# Reading an antibody interface with heterocyst ferredoxin

The target was the heterocyst ferredoxin of Nostoc sp., a small iron-sulfur electron carrier. Its binding site combined a short acidic helix with surrounding loops bearing more carboxylates, several serines and a few aromatic rings.

Target sequence: ASYQVRLINKKQDIDTTIEIDEETTILDGAEENGIELPFSCHSGSCSSCVGKVVEGEVDQSDQIFLDDEQMGKGFALLCVTYPRSNCTIKTHQEPYLA

Starting antibody Fv: VH: QVQLQESGPGLVKPSETLSLTCTVSGFSVGRHDWHWVRQAPGKGLEWLGVIDHQGVTVYNTPFTSRLTISVDTSKNQFSLKLSSVTAADTAVYYCAREQSRWLKHWGQGTLVTVSS VL: EIVLTQSPDFQSVTPKEKVTITCRASQSVGNYLHWYQQKPDQSPKLLIKHATRSMSGIPSRFSGSGSGTDFTLTINSLEAEDAATYYCQQEENGRFTFGQGTKLEIK

All structures were modelled, and every effect on binding was a computational judgement of the modelled interface, not a measurement. Antibody residues are marked heavy or light and numbered sequentially along each chain; unmarked residues belong to ferredoxin. Each design was built on, and compared with, the best one so far, called the baseline.

## The heavy loops at the acidic helix and its neighbours

Heavy H32Y, in CDR-H1, left predicted binding essentially unchanged. The histidine had hydrogen-bonded to Glu31 and rested against it. Tyrosine bonded to Asp28 instead and lay against Asp28, Glu31 and His42, apparently trading one acidic partner for another. The starting antibody remained the baseline.

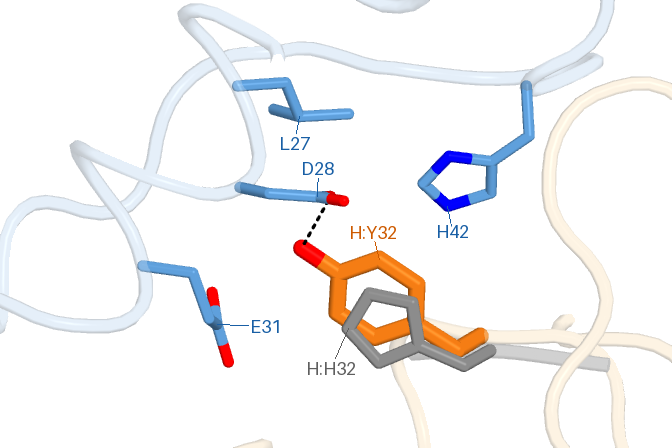
Heavy H32Y is shown with the old side chain gray, the new one orange, and target Leu27, Asp28, Glu31 and His42 blue. In every panel, a dashed line is a polar contact in that particular model; the text follows the consensus of the predictions, so the two can differ.

A design combining heavy R31N, R97S and R101L with light R53Y was predicted to diminish binding sharply. Heavy Arg31 had formed salt bridges with Glu31 and Glu36, and heavy Arg97 with Asp28. Heavy Arg101 had grazed Ser43 and Ile64, while light Arg53 had hydrogen-bonded to Ser61. The variant could not be placed reliably. Removing so much positive charge opposite an acidic surface probably hurt, though no single substitution could be blamed.

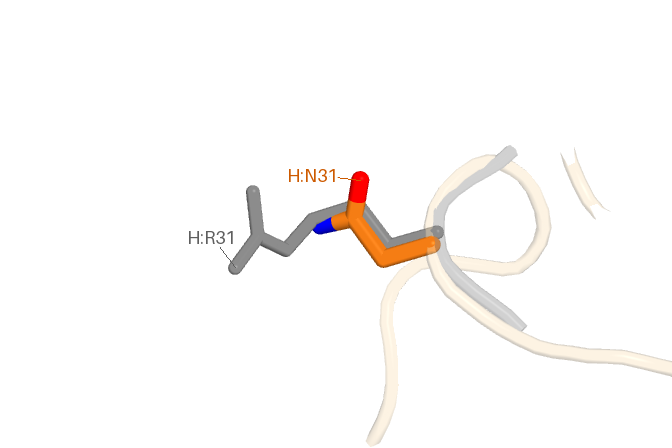
Heavy R31N is shown with the old binder laid onto the new pose and no target residue close enough to draw.

With heavy R31Y alone, predicted binding was reduced. Besides forming salt bridges, this CDR-H1 arginine had lain against Phe39 and hydrogen-bonded to the Leu37 backbone. The new pose was uncertain, but a neutral ring would presumably struggle to replace a long, charged hydrogen-bond donor.

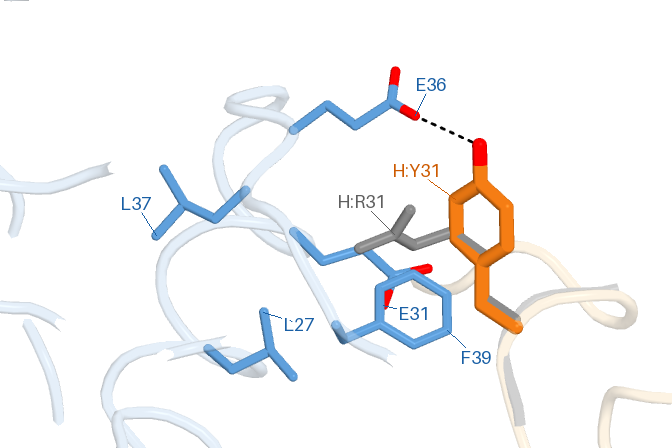
Heavy R31Y appears with target Leu27, Glu31, Glu36, Leu37 and Phe39.

Pairing heavy Q99E and S100L in CDR-H3 greatly reduced predicted binding. The glutamine had hydrogen-bonded to the backbone of Cys79, and the serine to that of His42. No trustworthy pose emerged, so the contacts could not show whether one substitution or the combination was responsible.

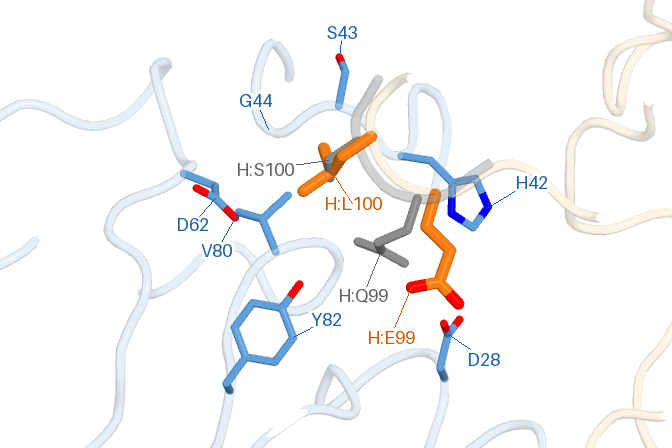
Heavy Q99E and S100L are drawn with target residues including Asp28, His42, Asp62 and Tyr82.

Heavy F27R with R101A was predicted to diminish binding severely. Heavy Phe27, in CDR-H1, had covered Asp28, Glu31 and Glu32 on the helix, whereas heavy Arg101 in CDR-H3 had only skimmed the target. Losing the ring was a plausible cause, but the paired substitutions and an unreliable pose left that open.

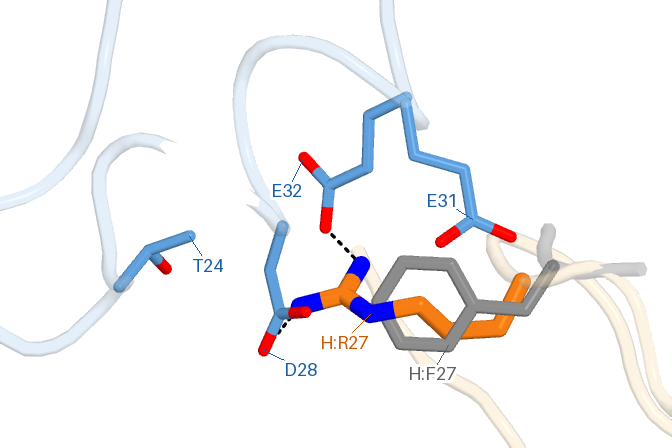
Heavy F27R is shown beside target Thr24, Asp28, Glu31 and Glu32.

Predicted binding was reduced by heavy Q99N with S100G. These substitutions shortened or removed the side chains that had reached the backbones of Cys79 and His42. Lost reach or a floppier loop might have mattered, although the new arrangement was too uncertain to tell.

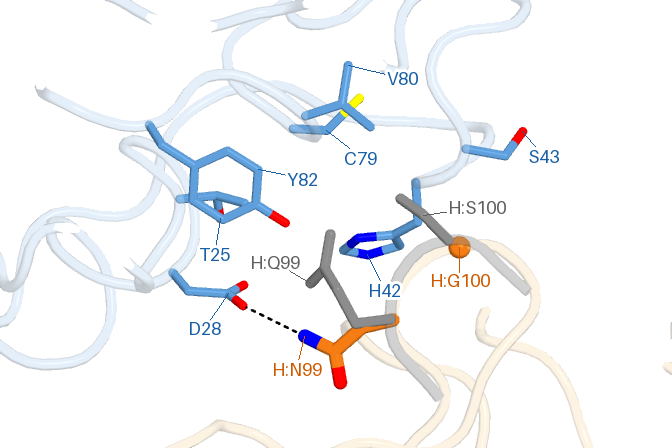
Heavy Q99N and S100G appear with target residues including His42, Ser43, Cys79 and Tyr82.

Heavy Q99H made no appreciable difference to predicted binding. Histidine gave up the bond to the Cys79 backbone but met Thr25 and hydrogen-bonded to Tyr82, suggesting that this position could use alternative polar partners.

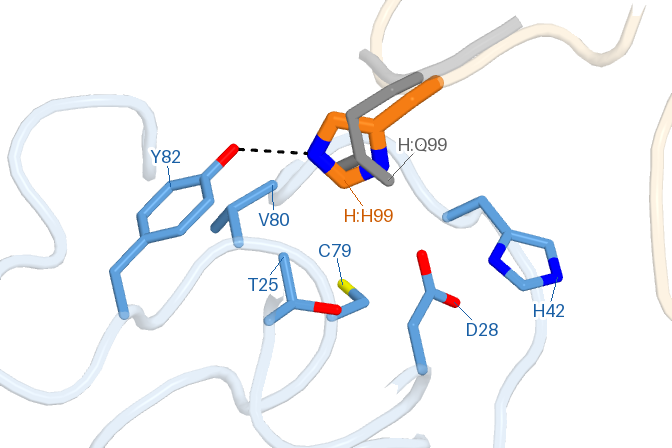
Heavy Q99H is drawn with target residues including Thr25, Cys79 and Tyr82.

Heavy F27H was predicted to diminish binding. Like phenylalanine, histidine lay against Asp28, Glu31 and Glu32, and it added hydrogen bonds to the glutamates. Nearby, however, heavy His32 lost its packing against Glu31, as did heavy His53 against His42. Hydrogen bonds to exposed carboxylates compete with water and may have been worth less than the larger nonpolar ring. No substitution had yet been carried forward.

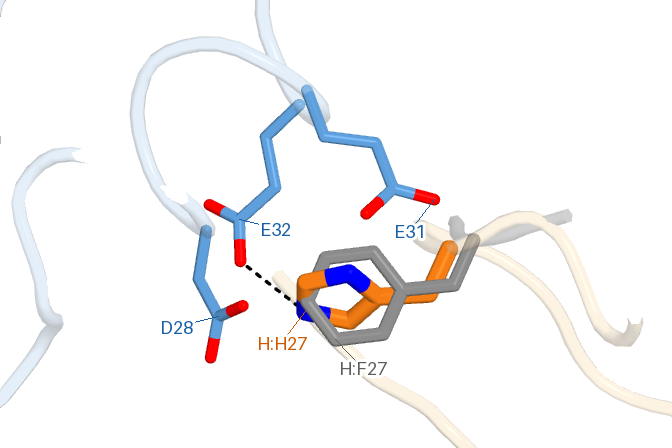
Heavy F27H is shown against target Asp28, Glu31 and Glu32.

## CDR-H2 and CDR-H3 beside the target's Ser40 and Ser43

Heavy Q54K, in CDR-H2, was predicted to boost binding. Glutamine had made no lasting contact, and lysine merely brushed Ser40, so direct contacts explained little. Longer-range attraction to the acidic target was one possible reason. This design became the baseline.

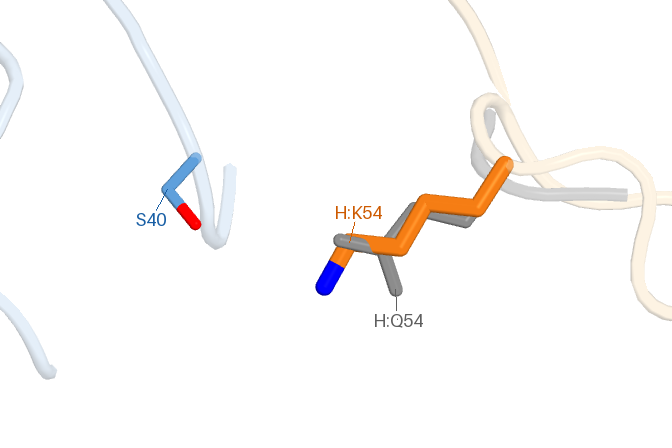
Heavy Q54K appears beside target Ser40.

Predicted binding was about the same after heavy S100L. In this baseline the serine only grazed His42, Ser43 and Val80, while the bulkier leucine settled against Ser43 and Asp62. Elsewhere, Glu36 gained a hydrogen bond from heavy Ser28 but lost its salt bridge with heavy Arg31, perhaps offsetting the added packing. The baseline stood.

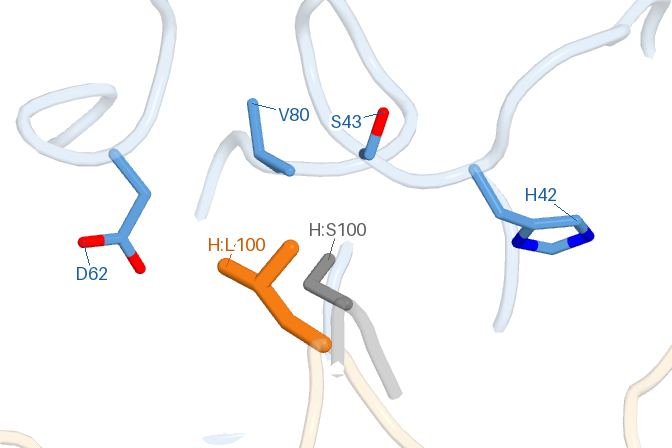
Heavy S100L is drawn with target His42, Ser43, Asp62 and Val80.

## The light-chain edge and the heavy loops

Light S54L, in CDR-L2, left predicted binding effectively unchanged and was not kept. Neither side chain engaged ferredoxin consistently, and new packing of heavy His53 against Ser40 and Cys41 brought no evident benefit.

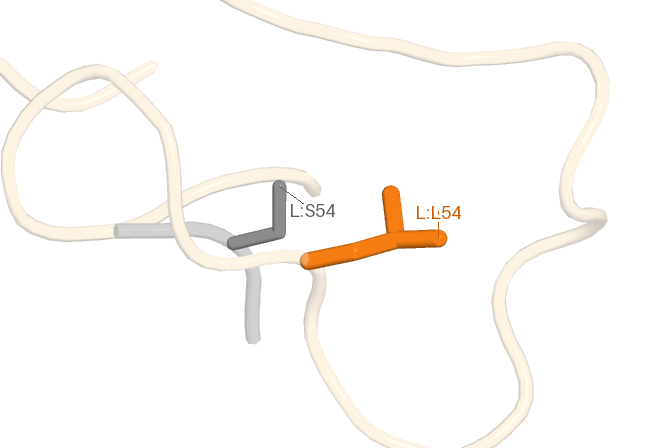
Light S54L is shown with no target residue near enough to draw.

Heavy E98Q, Q99H, S100L and W102F together had little effect on predicted binding. Heavy position 98 still had no stable partner, heavy His99 bonded to Tyr82 in place of the Cys79 backbone, and heavy Leu100 met Ser43 and Asp62. Heavy Phe102 lost the tryptophan's faint contact with Asp62 and Tyr82. CDR-H3 seemed to tolerate this remodelling, but it was not retained.

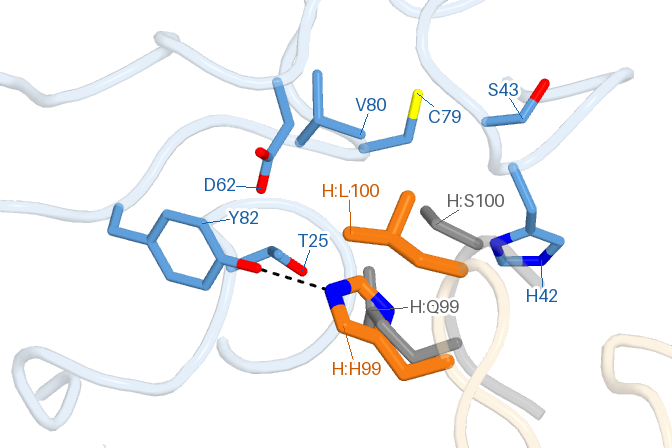
Heavy Q99H and S100L appear with target residues including Ser43, Asp62, Cys79 and Tyr82.

Light K49Y with S56H reduced predicted binding. The framework lysine had formed a salt bridge with Asp62, whereas tyrosine only skimmed Glu23 and Arg84; light Arg53 also lost the bridge to Asp62 that it made in this baseline. In CDR-L2, light His56 kept contact with Glu23 but exchanged the serine's hydrogen bond to Glu22 for one to the Ala1 backbone. Poorer pairing with these carboxylates was a likely cause, though the substitutions were not separated.

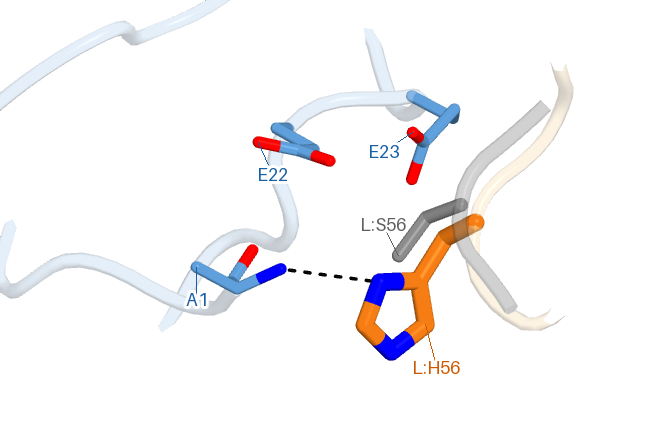
Light S56H is shown with target Ala1, Glu22 and Glu23, the old binder laid onto the new pose.

Combining heavy H53F and E98S with light N31S and M55L was predicted to diminish binding. Heavy Phe53 still lay against Phe39 but lacked the ring nitrogens needed for histidine's hydrogen bond to the Ser40 backbone. Heavy position 98 and light position 31 remained without stable partners, and light position 55 still grazed Glu23. Light Arg53 also lost its bond to Ser61. The missing hydrogen bonds may have contributed, and the design was set aside.

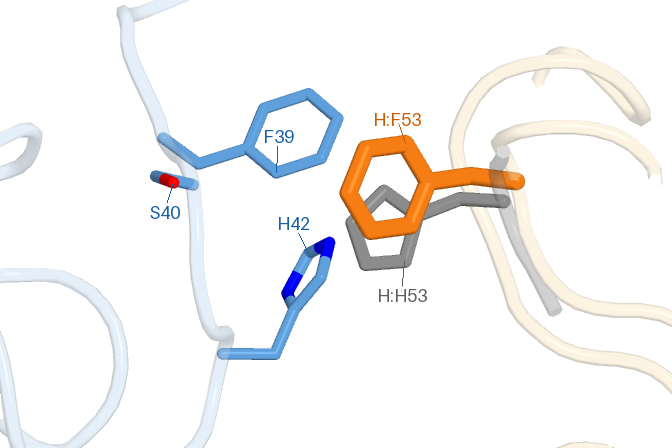
Heavy H53F is drawn beside target Phe39, Ser40 and His42.

## Around the target's Glu36, Asp62 and Tyr82

With heavy S28K and S100L, predicted binding was improved. In CDR-H1, heavy Lys28 preserved the serine's backbone hydrogen bond to Glu31 and reached Glu36 to form a salt bridge. Heavy Leu100 replaced glancing contacts with packing against Ser43, Asp62 and Val80. Because leucine alone had been neutral on this baseline, the lysine probably supplied the gain, alone or in cooperation with it. Both entered the baseline.

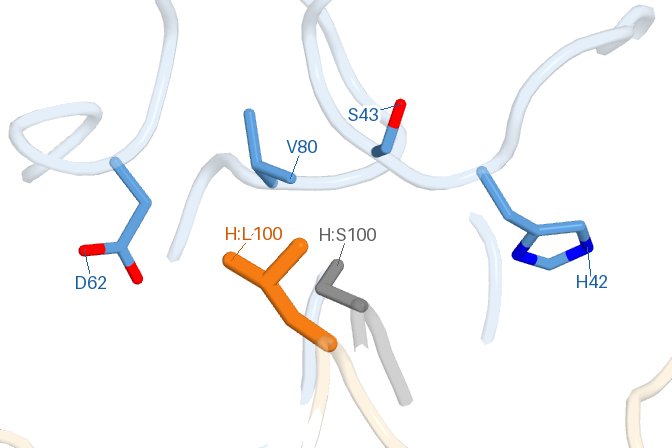
Heavy S100L appears among target His42, Ser43, Asp62 and Val80.

Heavy K28R, K54Q, Q99H and L100N were together predicted to diminish binding. Heavy Arg28 kept the Glu36 salt bridge, and heavy His99 kept the Tyr82 hydrogen bond that glutamine made in this baseline. Heavy Asn100, however, retained only Ser43, and heavy Gln54 reversed an earlier favorable substitution. Those losses were the likelier causes, though neither was isolated here. The baseline stayed in place.

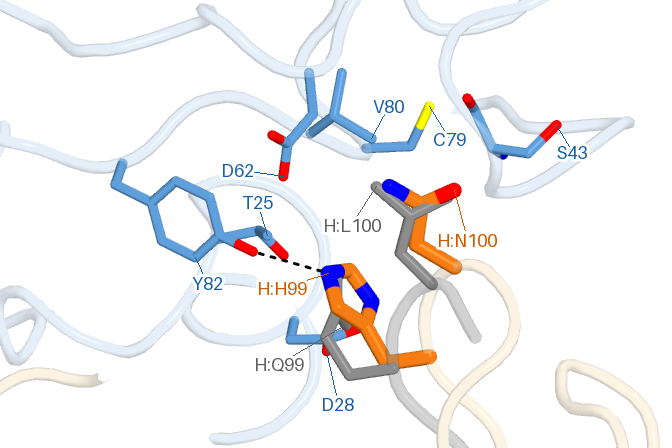
Heavy L100N and Q99H are shown with target residues including Ser43, Asp62, Val80 and Tyr82.

Heavy E98T and Q99E with light Y32N and S54A were predicted to boost binding slightly. Heavy Glu99 kept the hydrogen bond to Tyr82 and added packing against it, despite lying near the like-charged Asp28. Heavy position 98 and light position 32 had no lasting contact before or after, light position 54 still brushed Glu23, and heavy His53 lost its packing against His42. Removing heavy Glu98 may have balanced the new negative charge, unlike in the earlier Q99E design, but the contacts did not clearly explain the gain. All four substitutions were kept.

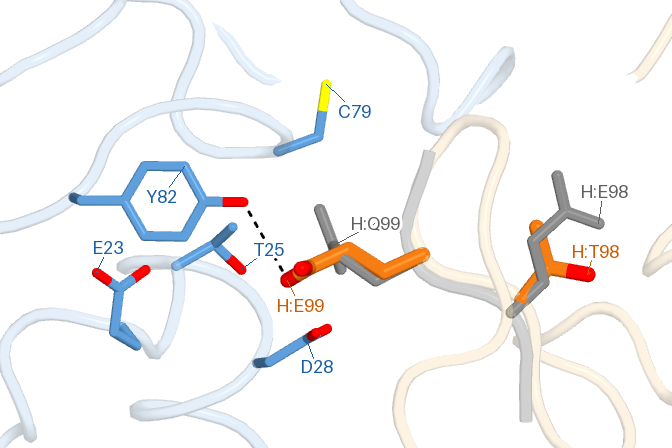
Heavy Q99E and E98T are drawn with target Glu23, Thr25, Asp28, Cys79 and Tyr82.

## The interface as a whole

That design was the best overall, carrying heavy S28K, Q54K, E98T, Q99E and S100L with light Y32N and S54A. Its predicted binding was greatly improved over the start, although confidence in the modelled interface was only moderate.

Final sequences: VH: QVQLQESGPGLVKPSETLSLTCTVSGFKVGRHDWHWVRQAPGKGLEWLGVIDHKGVTVYNTPFTSRLTISVDTSKNQFSLKLSSVTAADTAVYYCARTELRWLKHWGQGTLVTVSS VL: EIVLTQSPDFQSVTPKEKVTITCRASQSVGNNLHWYQQKPDQSPKLLIKHATRAMSGIPSRFSGSGSGTDFTLTINSLEAEDAATYYCQQEENGRFTFGQGTKLEIK

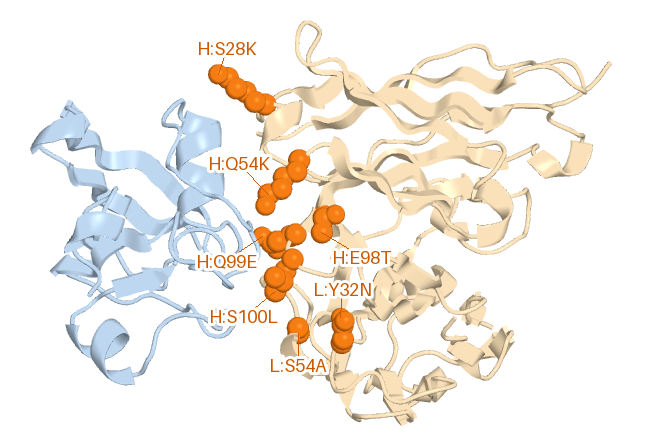
The whole final complex is shown with the target pale blue, the binder pale orange, and side chains that differ from the start as orange spheres.

The predictions favored positive side chains facing ferredoxin's carboxylates: heavy Lys28 at Glu36, heavy Arg31 at Glu31, heavy Arg97 at Asp28 and light Arg53 at Asp62, with heavy Lys54 at the rim. They also favored a nonpolar ring at heavy position 27, across the helix. The best design kept hydrogen-bonding side chains at heavy His32, heavy His53, light His50 and light Ser56. Heavy position 99 accepted several polar residues able to reach Tyr82, while leucine suited heavy position 100 without helping on its own.

The predictions argued against stripping away the interface arginines, making heavy position 27 polar, or shortening heavy positions 99 and 100 together. More tentatively, since the evidence came from combined substitutions, they disfavored replacing light Lys49, giving up the hydrogen bonds to Ser40 and Glu22, and adding net negative charge to CDR-H3.